The target is phosphoglycerate mutase from Bdelloidea: MTKSFSRVHCYFIRHGESEANIQNIYICGQSISCPLTSLGKEQAVLLGKRLKYENMKFDYFLCPTAIRAKQTADIVLEIMNIDTSKLIISNALLEQSQGLWEGMNRLECYTDEIMKKLDELHMEFSAPNGESIRMVQKRAITFLEFYIEQAKKQSIEENREISIVIFSHVHLIRAVLQYYLQSNPKYTWLIKQNNTAISEIVFNQYGISLVKVNDTGHLKFLMPESLEKKLI

The starting binder is a nanobody, numbered sequentially along its chain: QVQLVESGGGLVQAGGSLRLSCAASGFTFDNSLYAWFRRAPGKEREFVAYIFDRTGGTEYTDSVKGRFTISRDHAKNTVSLQMNSLRPEDTAVYYCAKFDTDYFPASRYWGQGTRVTVSA

Folding the sequences together gives this model.
Amino acid sequence: MTKSFSRVHCYFIRHGESEANIQNIYICGQSISCPLTSLGKEQAVLLGKRLKYENMKFDYFLCPTAIRAKQTADIVLEIMNIDTSKLIISNALLEQSQGLWEGMNRLECYTDEIMKKLDELHMEFSAPNGESIRMVQKRAITFLEFYIEQAKKQSIEENREISIVIFSHVHLIRAVLQYYLQSNPKYTWLIKQNNTAISEIVFNQYGISLVKVNDTGHLKFLMPESLEKKLI
Amino acid sequence: QVQLVESGGGLVQAGGSLRLSCAASGFTFDNSLYAWFRRAPGKEREFVAYIFDRTGGTEYTDSVKGRFTISRDHAKNTVSLQMNSLRPEDTAVYYCAKFDTDYFPASRYWGQGTRVTVSA
Repeated sequence: MTKSFSRVHCYFIRHGESEANIQNIYICGQSISCPLTSLGKEQAVLLGKRLKYENMKFDYFLCPTAIRAKQTADIVLEIMNIDTSKLIISNALLEQSQGLWEGMNRLECYTDEIMKKLDELHMEFSAPNGESIRMVQKRAITFLEFYIEQAKKQSIEENREISIVIFSHVHLIRAVLQYYLQSNPKYTWLIKQNNTAISEIVFNQYGISLVKVNDTGHLKFLMPESLEKKLI
Repeated sequence: QVQLVESGGGLVQAGGSLRLSCAASGFTFDNSLYAWFRRAPGKEREFVAYIFDRTGGTEYTDSVKGRFTISRDHAKNTVSLQMNSLRPEDTAVYYCAKFDTDYFPASRYWGQGTRVTVSA
């Protein structure tokens, strides 16, 4: 038998700028109720316009319960004329929990002693009652691979490419990228993920390709001059 | 690569003033926070003040409230700490720091420090 065609695209999108990103030295963690800023909404609009202009088609739409990610997804889908009822909601896609540190001053939590532990433990470090990046990775990969395997079967059966869009958060996306790249855990925190950035992994019959990391092209080319200056 | 260079330290009498400056280089596209920390002899570094680059929001440790002011000059890409009514207990090496709250802890950068000595 000839090798069956199979091609699955996974597009990981970090939510737009949230109130926690700009007004809060305090650790947000897994907070569900933190909304987008007005700039965060504009970033989502620019992303939606880009995806529509590129004539992007998605077969699966995955999103966590956090309002900032849901708002980003809703804006993007509405601009693309896609019914938001297509969103599959899962807490497996939530941000890293920071446990007892949530609501505390970040600069007071990350003491020199704690930073030594981070330098030793890397992805295994967790705040008290929180998650390590490894724990985030486990729940994210378990959830995602169910859909990726279904998408691979569908790609073979229908002889076409299948695309999955995943709206989520910075540490979850870092964890997923580290998993598929098998990169050194000590550098996972260096994987940059700007608000509304797109990262893309492709699965095909030959293996896995990392196609994009942290693509913010929609912010450079579609942004009004005054807004561009604020983002620089 | 983000680089931070402090200046403005020196010897000053109690009650006097100094202004520290931190020259930053590198890209600052992200939600950045700039802070001053200090390390007194025999102690660990402690938080002094911070400023959010985008909003200008500030906060200070209690012992310096009303005496110290942190400020940001986007045109010169500098962060300053105006220190008034200095006391001998303010004697320390002062460090400028930059954090990207979205990429913490990997986006934590320190300067080499500038020494402040407050004589009685």

All structures and binding outcomes here are computed predictions, not measurements.

It would seem that the first step, A35Y+P105S, leaves predicted affinity for the target lower. It puts a bulky ring in the binder's CDR1 and a small polar side chain in its CDR3. Neither this variant nor the starting design can be placed reliably on the target, so contacts cannot explain the result. The start remains the running best.

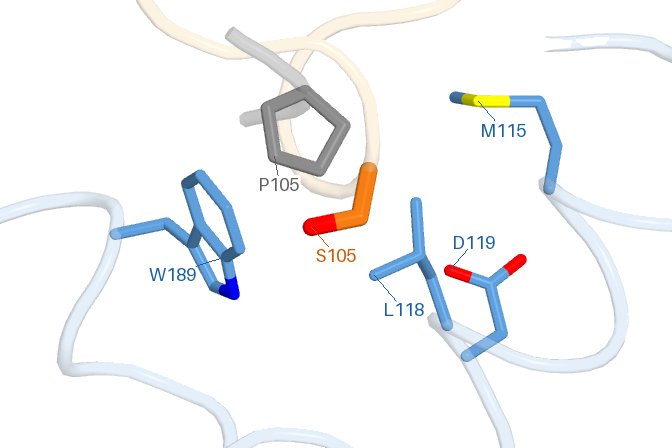
P105S near target M115, L118, D119 and W189, with the old side chain gray, the new one orange and target residues blue. Each close-up shows one of several predicted models, with close polar atoms joined by dashes; the description keeps to bonds found in a majority of the models.

Introduced into the running best, Y50K+P105R produces a loss in predicted binding. The mutations add positive charge to CDR2 and CDR3, at the cost of an aromatic ring and a proline. The binder's placement is still uncertain, neither mutation can be singled out, and both are dropped.

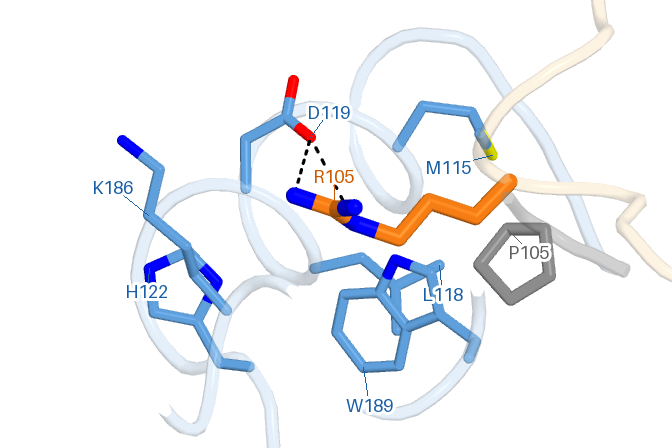
P105R with target M115, L118, D119, H122, K186 and W189.

F99R+Y103F in the binder's CDR3 weakens modelled binding. One mutation trades a ring for a charge, and the other removes a hydroxyl that could form hydrogen bonds. With no dependable complex to inspect, the cause stays open, and the start is retained.

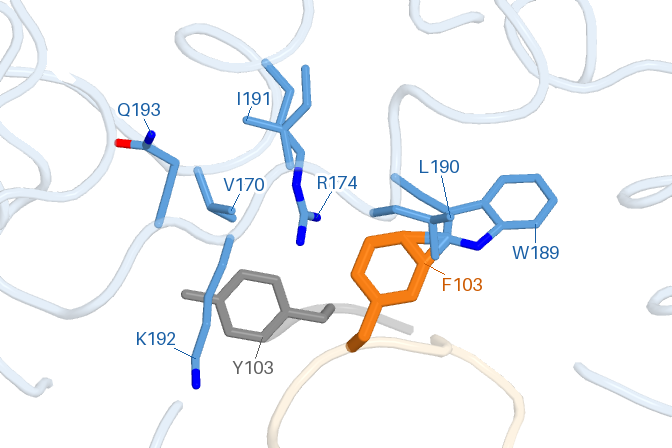
Y103F among target residues including R174, W189, K192 and Q193.

The next step is R108E, and its predicted effect is unfavorable for binding. It reverses a charge in CDR3, but neither version settles convincingly on the target, so no particular repulsion can be blamed. The binder keeps R108.

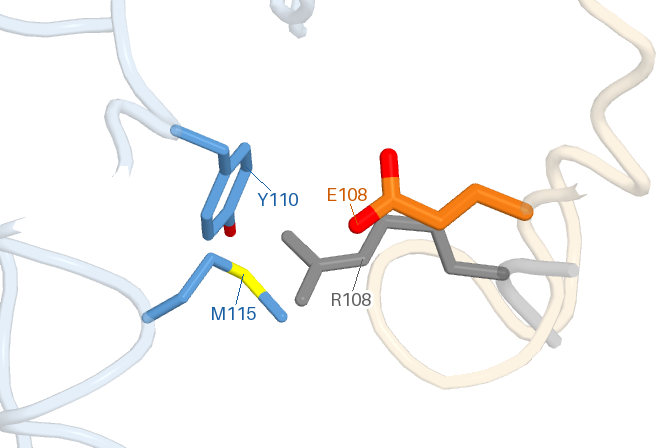
R108E beside target Y110 and M115.

P105I would seem to leave predicted affinity higher. The binder now takes a well-defined position, with I105 in CDR3 resting against target Y110, M115, L118 and W189. This patch is largely hydrophobic, which plausibly explains why a branched, nonpolar side chain suits it. Serine and arginine would match it less well, although both were tried only alongside other mutations. The P105I design becomes the running best.

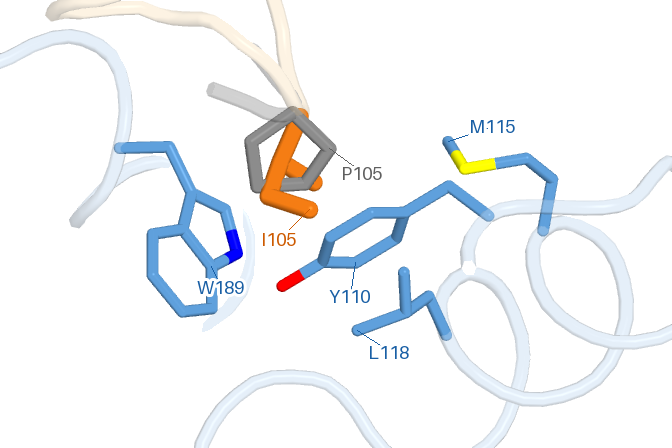
P105I with target Y110, M115, L118 and W189.

Made in this new running best, Y103E+I105P produces a loss in computed binding. Binder Y103 lies against target K192, whereas E103 finds no lasting partner, despite having the opposite charge to that lysine. The restored proline touches target L118 and W189 but misses Y110 and M115. Elsewhere, binder E59 loses its hydrogen bond to target Y26, and binder R54 approaches the similarly charged target K230. Poorer CDR3 packing probably contributes, and the pair is discarded.

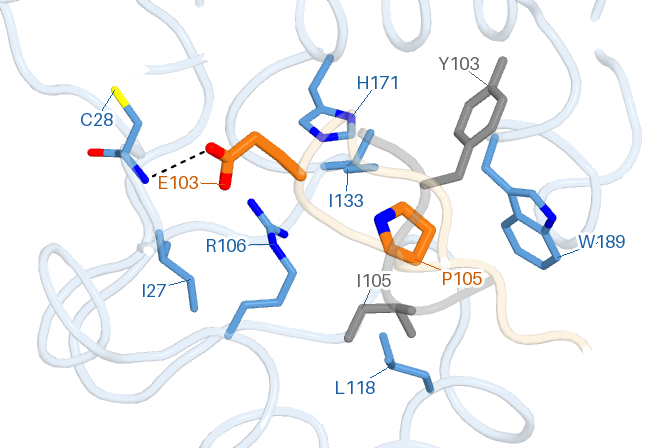
Y103E+I105P, with the old binder laid onto the new pose, near target residues including R106, L118, H171 and W189.

Y50R in the binder's CDR2 weakens predicted binding. The tyrosine leans on target I25, and with arginine there the complex is no longer well defined. A flexible, charged side chain is probably a poor substitute for a ring next to a nonpolar residue. Y50 stays.

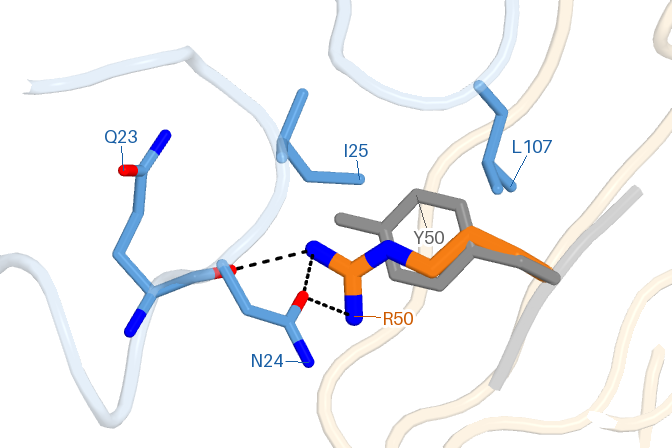
Y50R near target Q23, N24, I25 and L107.

For T101L+F104W, both in CDR3, the predicted effect is strongly unfavorable. Beforehand, binder T101 touches target N24, and binder F104 sits against target R106, L107 and Y110. Afterward, the binder has no reliable placement. Tryptophan may be too large for the space phenylalanine fills, but this step alone cannot separate the two mutations. The running best is unchanged.

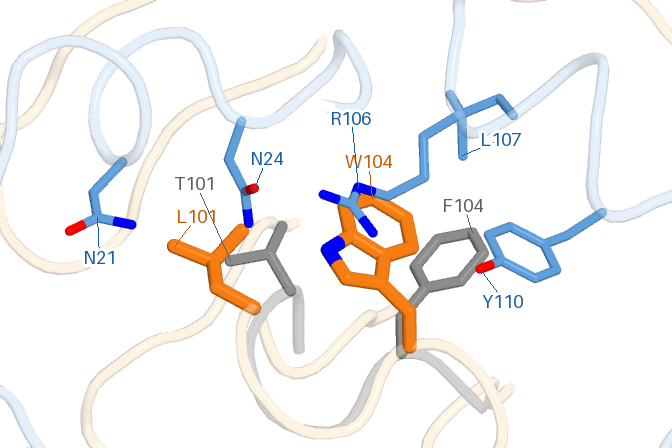
T101L+F104W with target N21, N24, R106, L107 and Y110.

It would seem that F52L+T101L leaves modelled affinity higher. Binder L101 keeps the contact with target N24 and also reaches the nonpolar I25. In CDR2, L52 gives up the contacts that F52 made with target I22 and N24. The binder shifts, and its D102 trades a salt bridge with target R14 for a hydrogen bond to N24, while its F37 and E59 let go of target L107 and Y26, respectively. Both mutations are carried forward and share the credit. Because T101L is tolerated here, F104W looks the likelier cause of the previous loss.

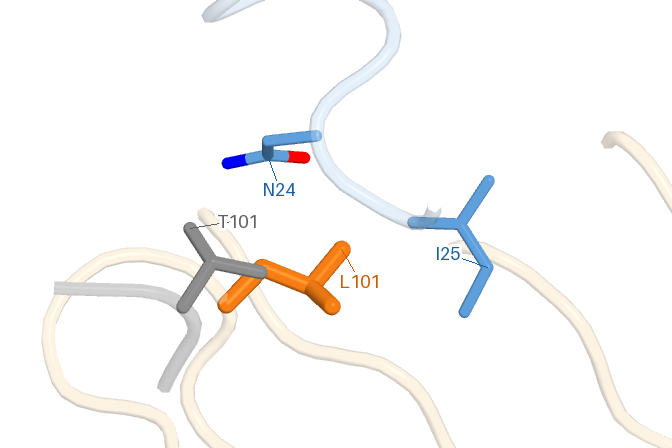
T101L beside target N24 and I25.

Introduced into the running best, A106T produces a gain in predicted binding. Alanine at this CDR3 position touches only target W189, while threonine spans W189 and L190. The larger, branched side chain probably covers this hydrophobic surface more fully. Binder R54 also comes to rest on target I22, and the mutation is kept.

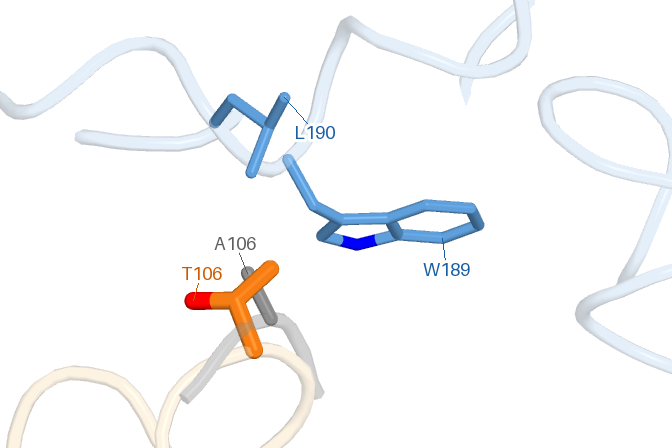
A106T beside target W189 and L190.

D30S+S107G in the binder strengthens computed binding. D30 in CDR1 lies against target K230, and S107 in CDR3 just grazes target K192, yet neither replacement makes a persistent contact. The contacts therefore do not explain the gain. Glycine might let CDR3 bend more comfortably, but that is conjecture. Both mutations join the running best.

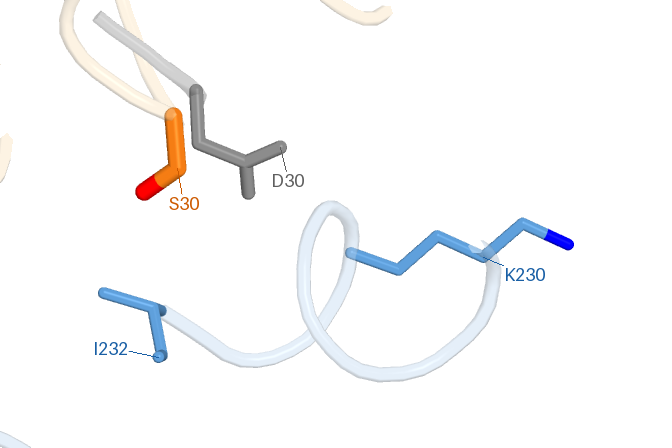
D30S near target K230 and I232.

With S30K+R108S, the predicted effect is strongly unfavorable for binding. Binder S30 has no regular partner to lose, but binder R108 lies against target M115, and the mutated binder cannot be positioned with confidence. Losing arginine's long side chain may matter, which would fit the earlier R108E result, though the new lysine could also contribute. Neither mutation is kept.

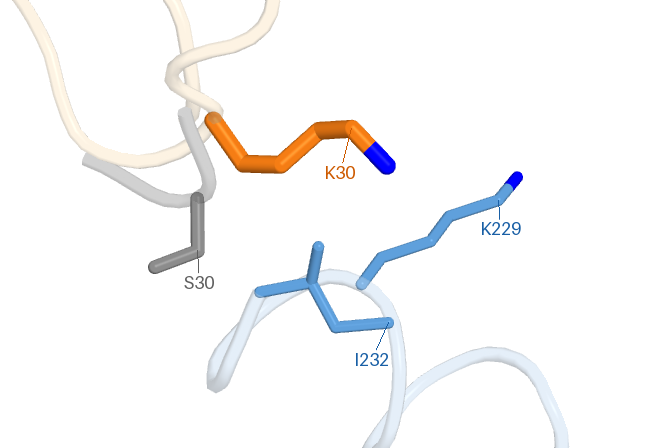
S30K near target K229 and I232.

L101Q+I105F appears to leave predicted affinity far lower. Binder Q101 touches target N21 and N24, but lacks leucine's contact with I25 and its backbone hydrogen bond to N24. Binder F105 meets the same target residues as I105: Y110, L118 and W189. The binder shifts and picks up CDR2 contacts, but loses the hydrogen bonds from its D102 to target N24 and from its Y103 to the target N194 backbone. Polarity at 101, bulk at 105 or both may be responsible, and the pair is set aside.

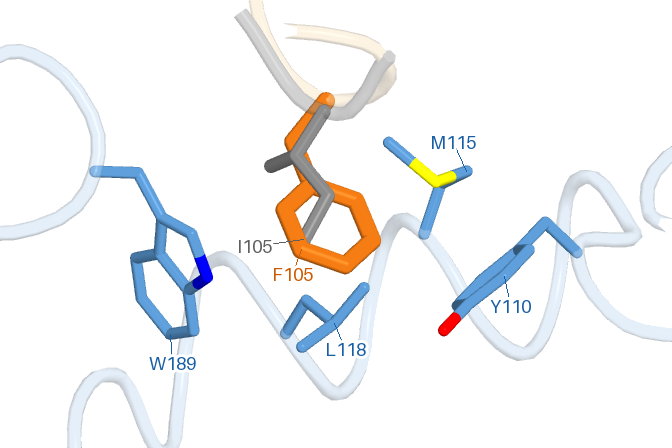
I105F with target Y110, M115, L118 and W189.

The next step is Y50H+R54H, in CDR2, and its modelled effect is unfavorable. Binder H50 still touches target I25 and L107 but lacks tyrosine's hydrogen bond to N105. Binder H54 loses arginine's salt bridge with target E17. Histidine is shorter than either residue and mostly uncharged, which could account for both losses. Hydrogen bonds from binder N31, L101 and D102 to target N24 also disappear, and new contacts by binder E44, F47 and E59 apparently do not compensate. The running best stands.

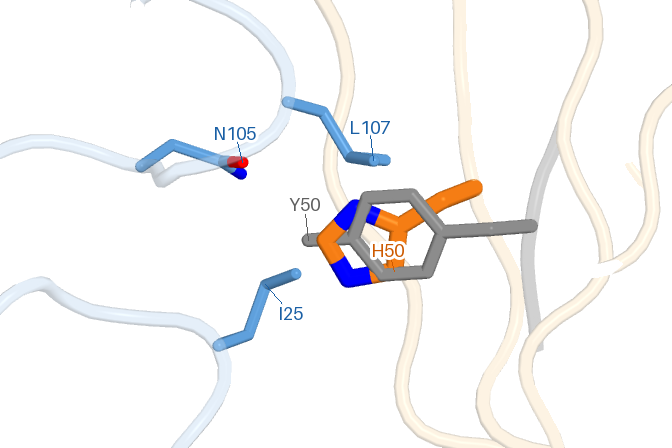
Y50H with target I25, N105 and L107.

The best design overall carries D30S+F52L+T101L+P105I+A106T+S107G. It has a confidently modelled interface and is predicted to bind far better than the start.

Its sequence is: QVQLVESGGGLVQAGGSLRLSCAASGFTFSNSLYAWFRRAPGKEREFVAYILDRTGGTEYTDSVKGRFTISRDHAKNTVSLQMNSLRPEDTAVYYCAKFDLDYFITGRYWGQGTRVTVSA

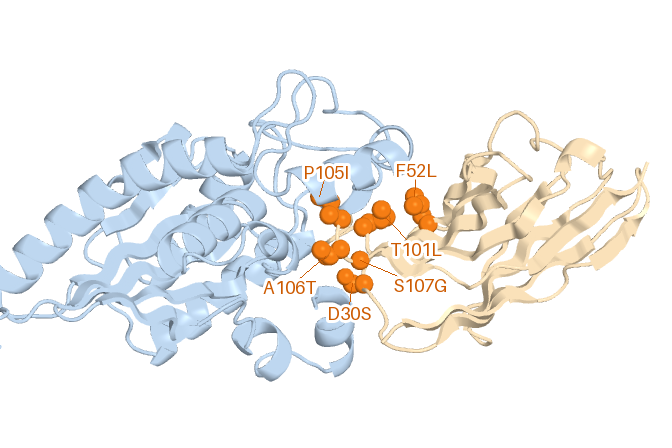
The whole final complex, with the target pale blue, the binder pale orange and side chains that differ from the start shown as orange spheres.

Against this target, the predictions favor a binder whose CDR3 lays nonpolar side chains of suitable size across a hydrophobic surface. The clearest evidence is for binder I105, on target Y110, L118 and W189, and binder T106, on target W189 and L190, since each improves predicted binding as a single mutation. Beside them, binder F104 covers target R106, L107 and Y110, and binder R108 rests on target M115. Binder Y103 lies against target K192 and hydrogen-bonds to Q193 and N194.

A second nonpolar patch, target I25 and L107, is covered in the final model by binder L33, F37, F47, Y50, L52, F99 and L101, so leucines and aromatic rings appear to suit it. Around it, the predictions favor keeping specific polar partners. Binder N31, D102 and the L101 backbone hydrogen-bond to target N24, and binder Y50 to target N105. Binder R54 and R45 form salt bridges with target E17 and D112, respectively.

The predictions argue against replacing Y50 or R108 with the residues tried. With less certainty, because these mutations came in pairs, they also discourage larger rings at 104 and 105, glutamine at 101, histidine at 54, and glutamate or phenylalanine at 103. They favor filling each hydrophobic patch without crowding it, while preserving the hydrogen bonds and salt bridges around it.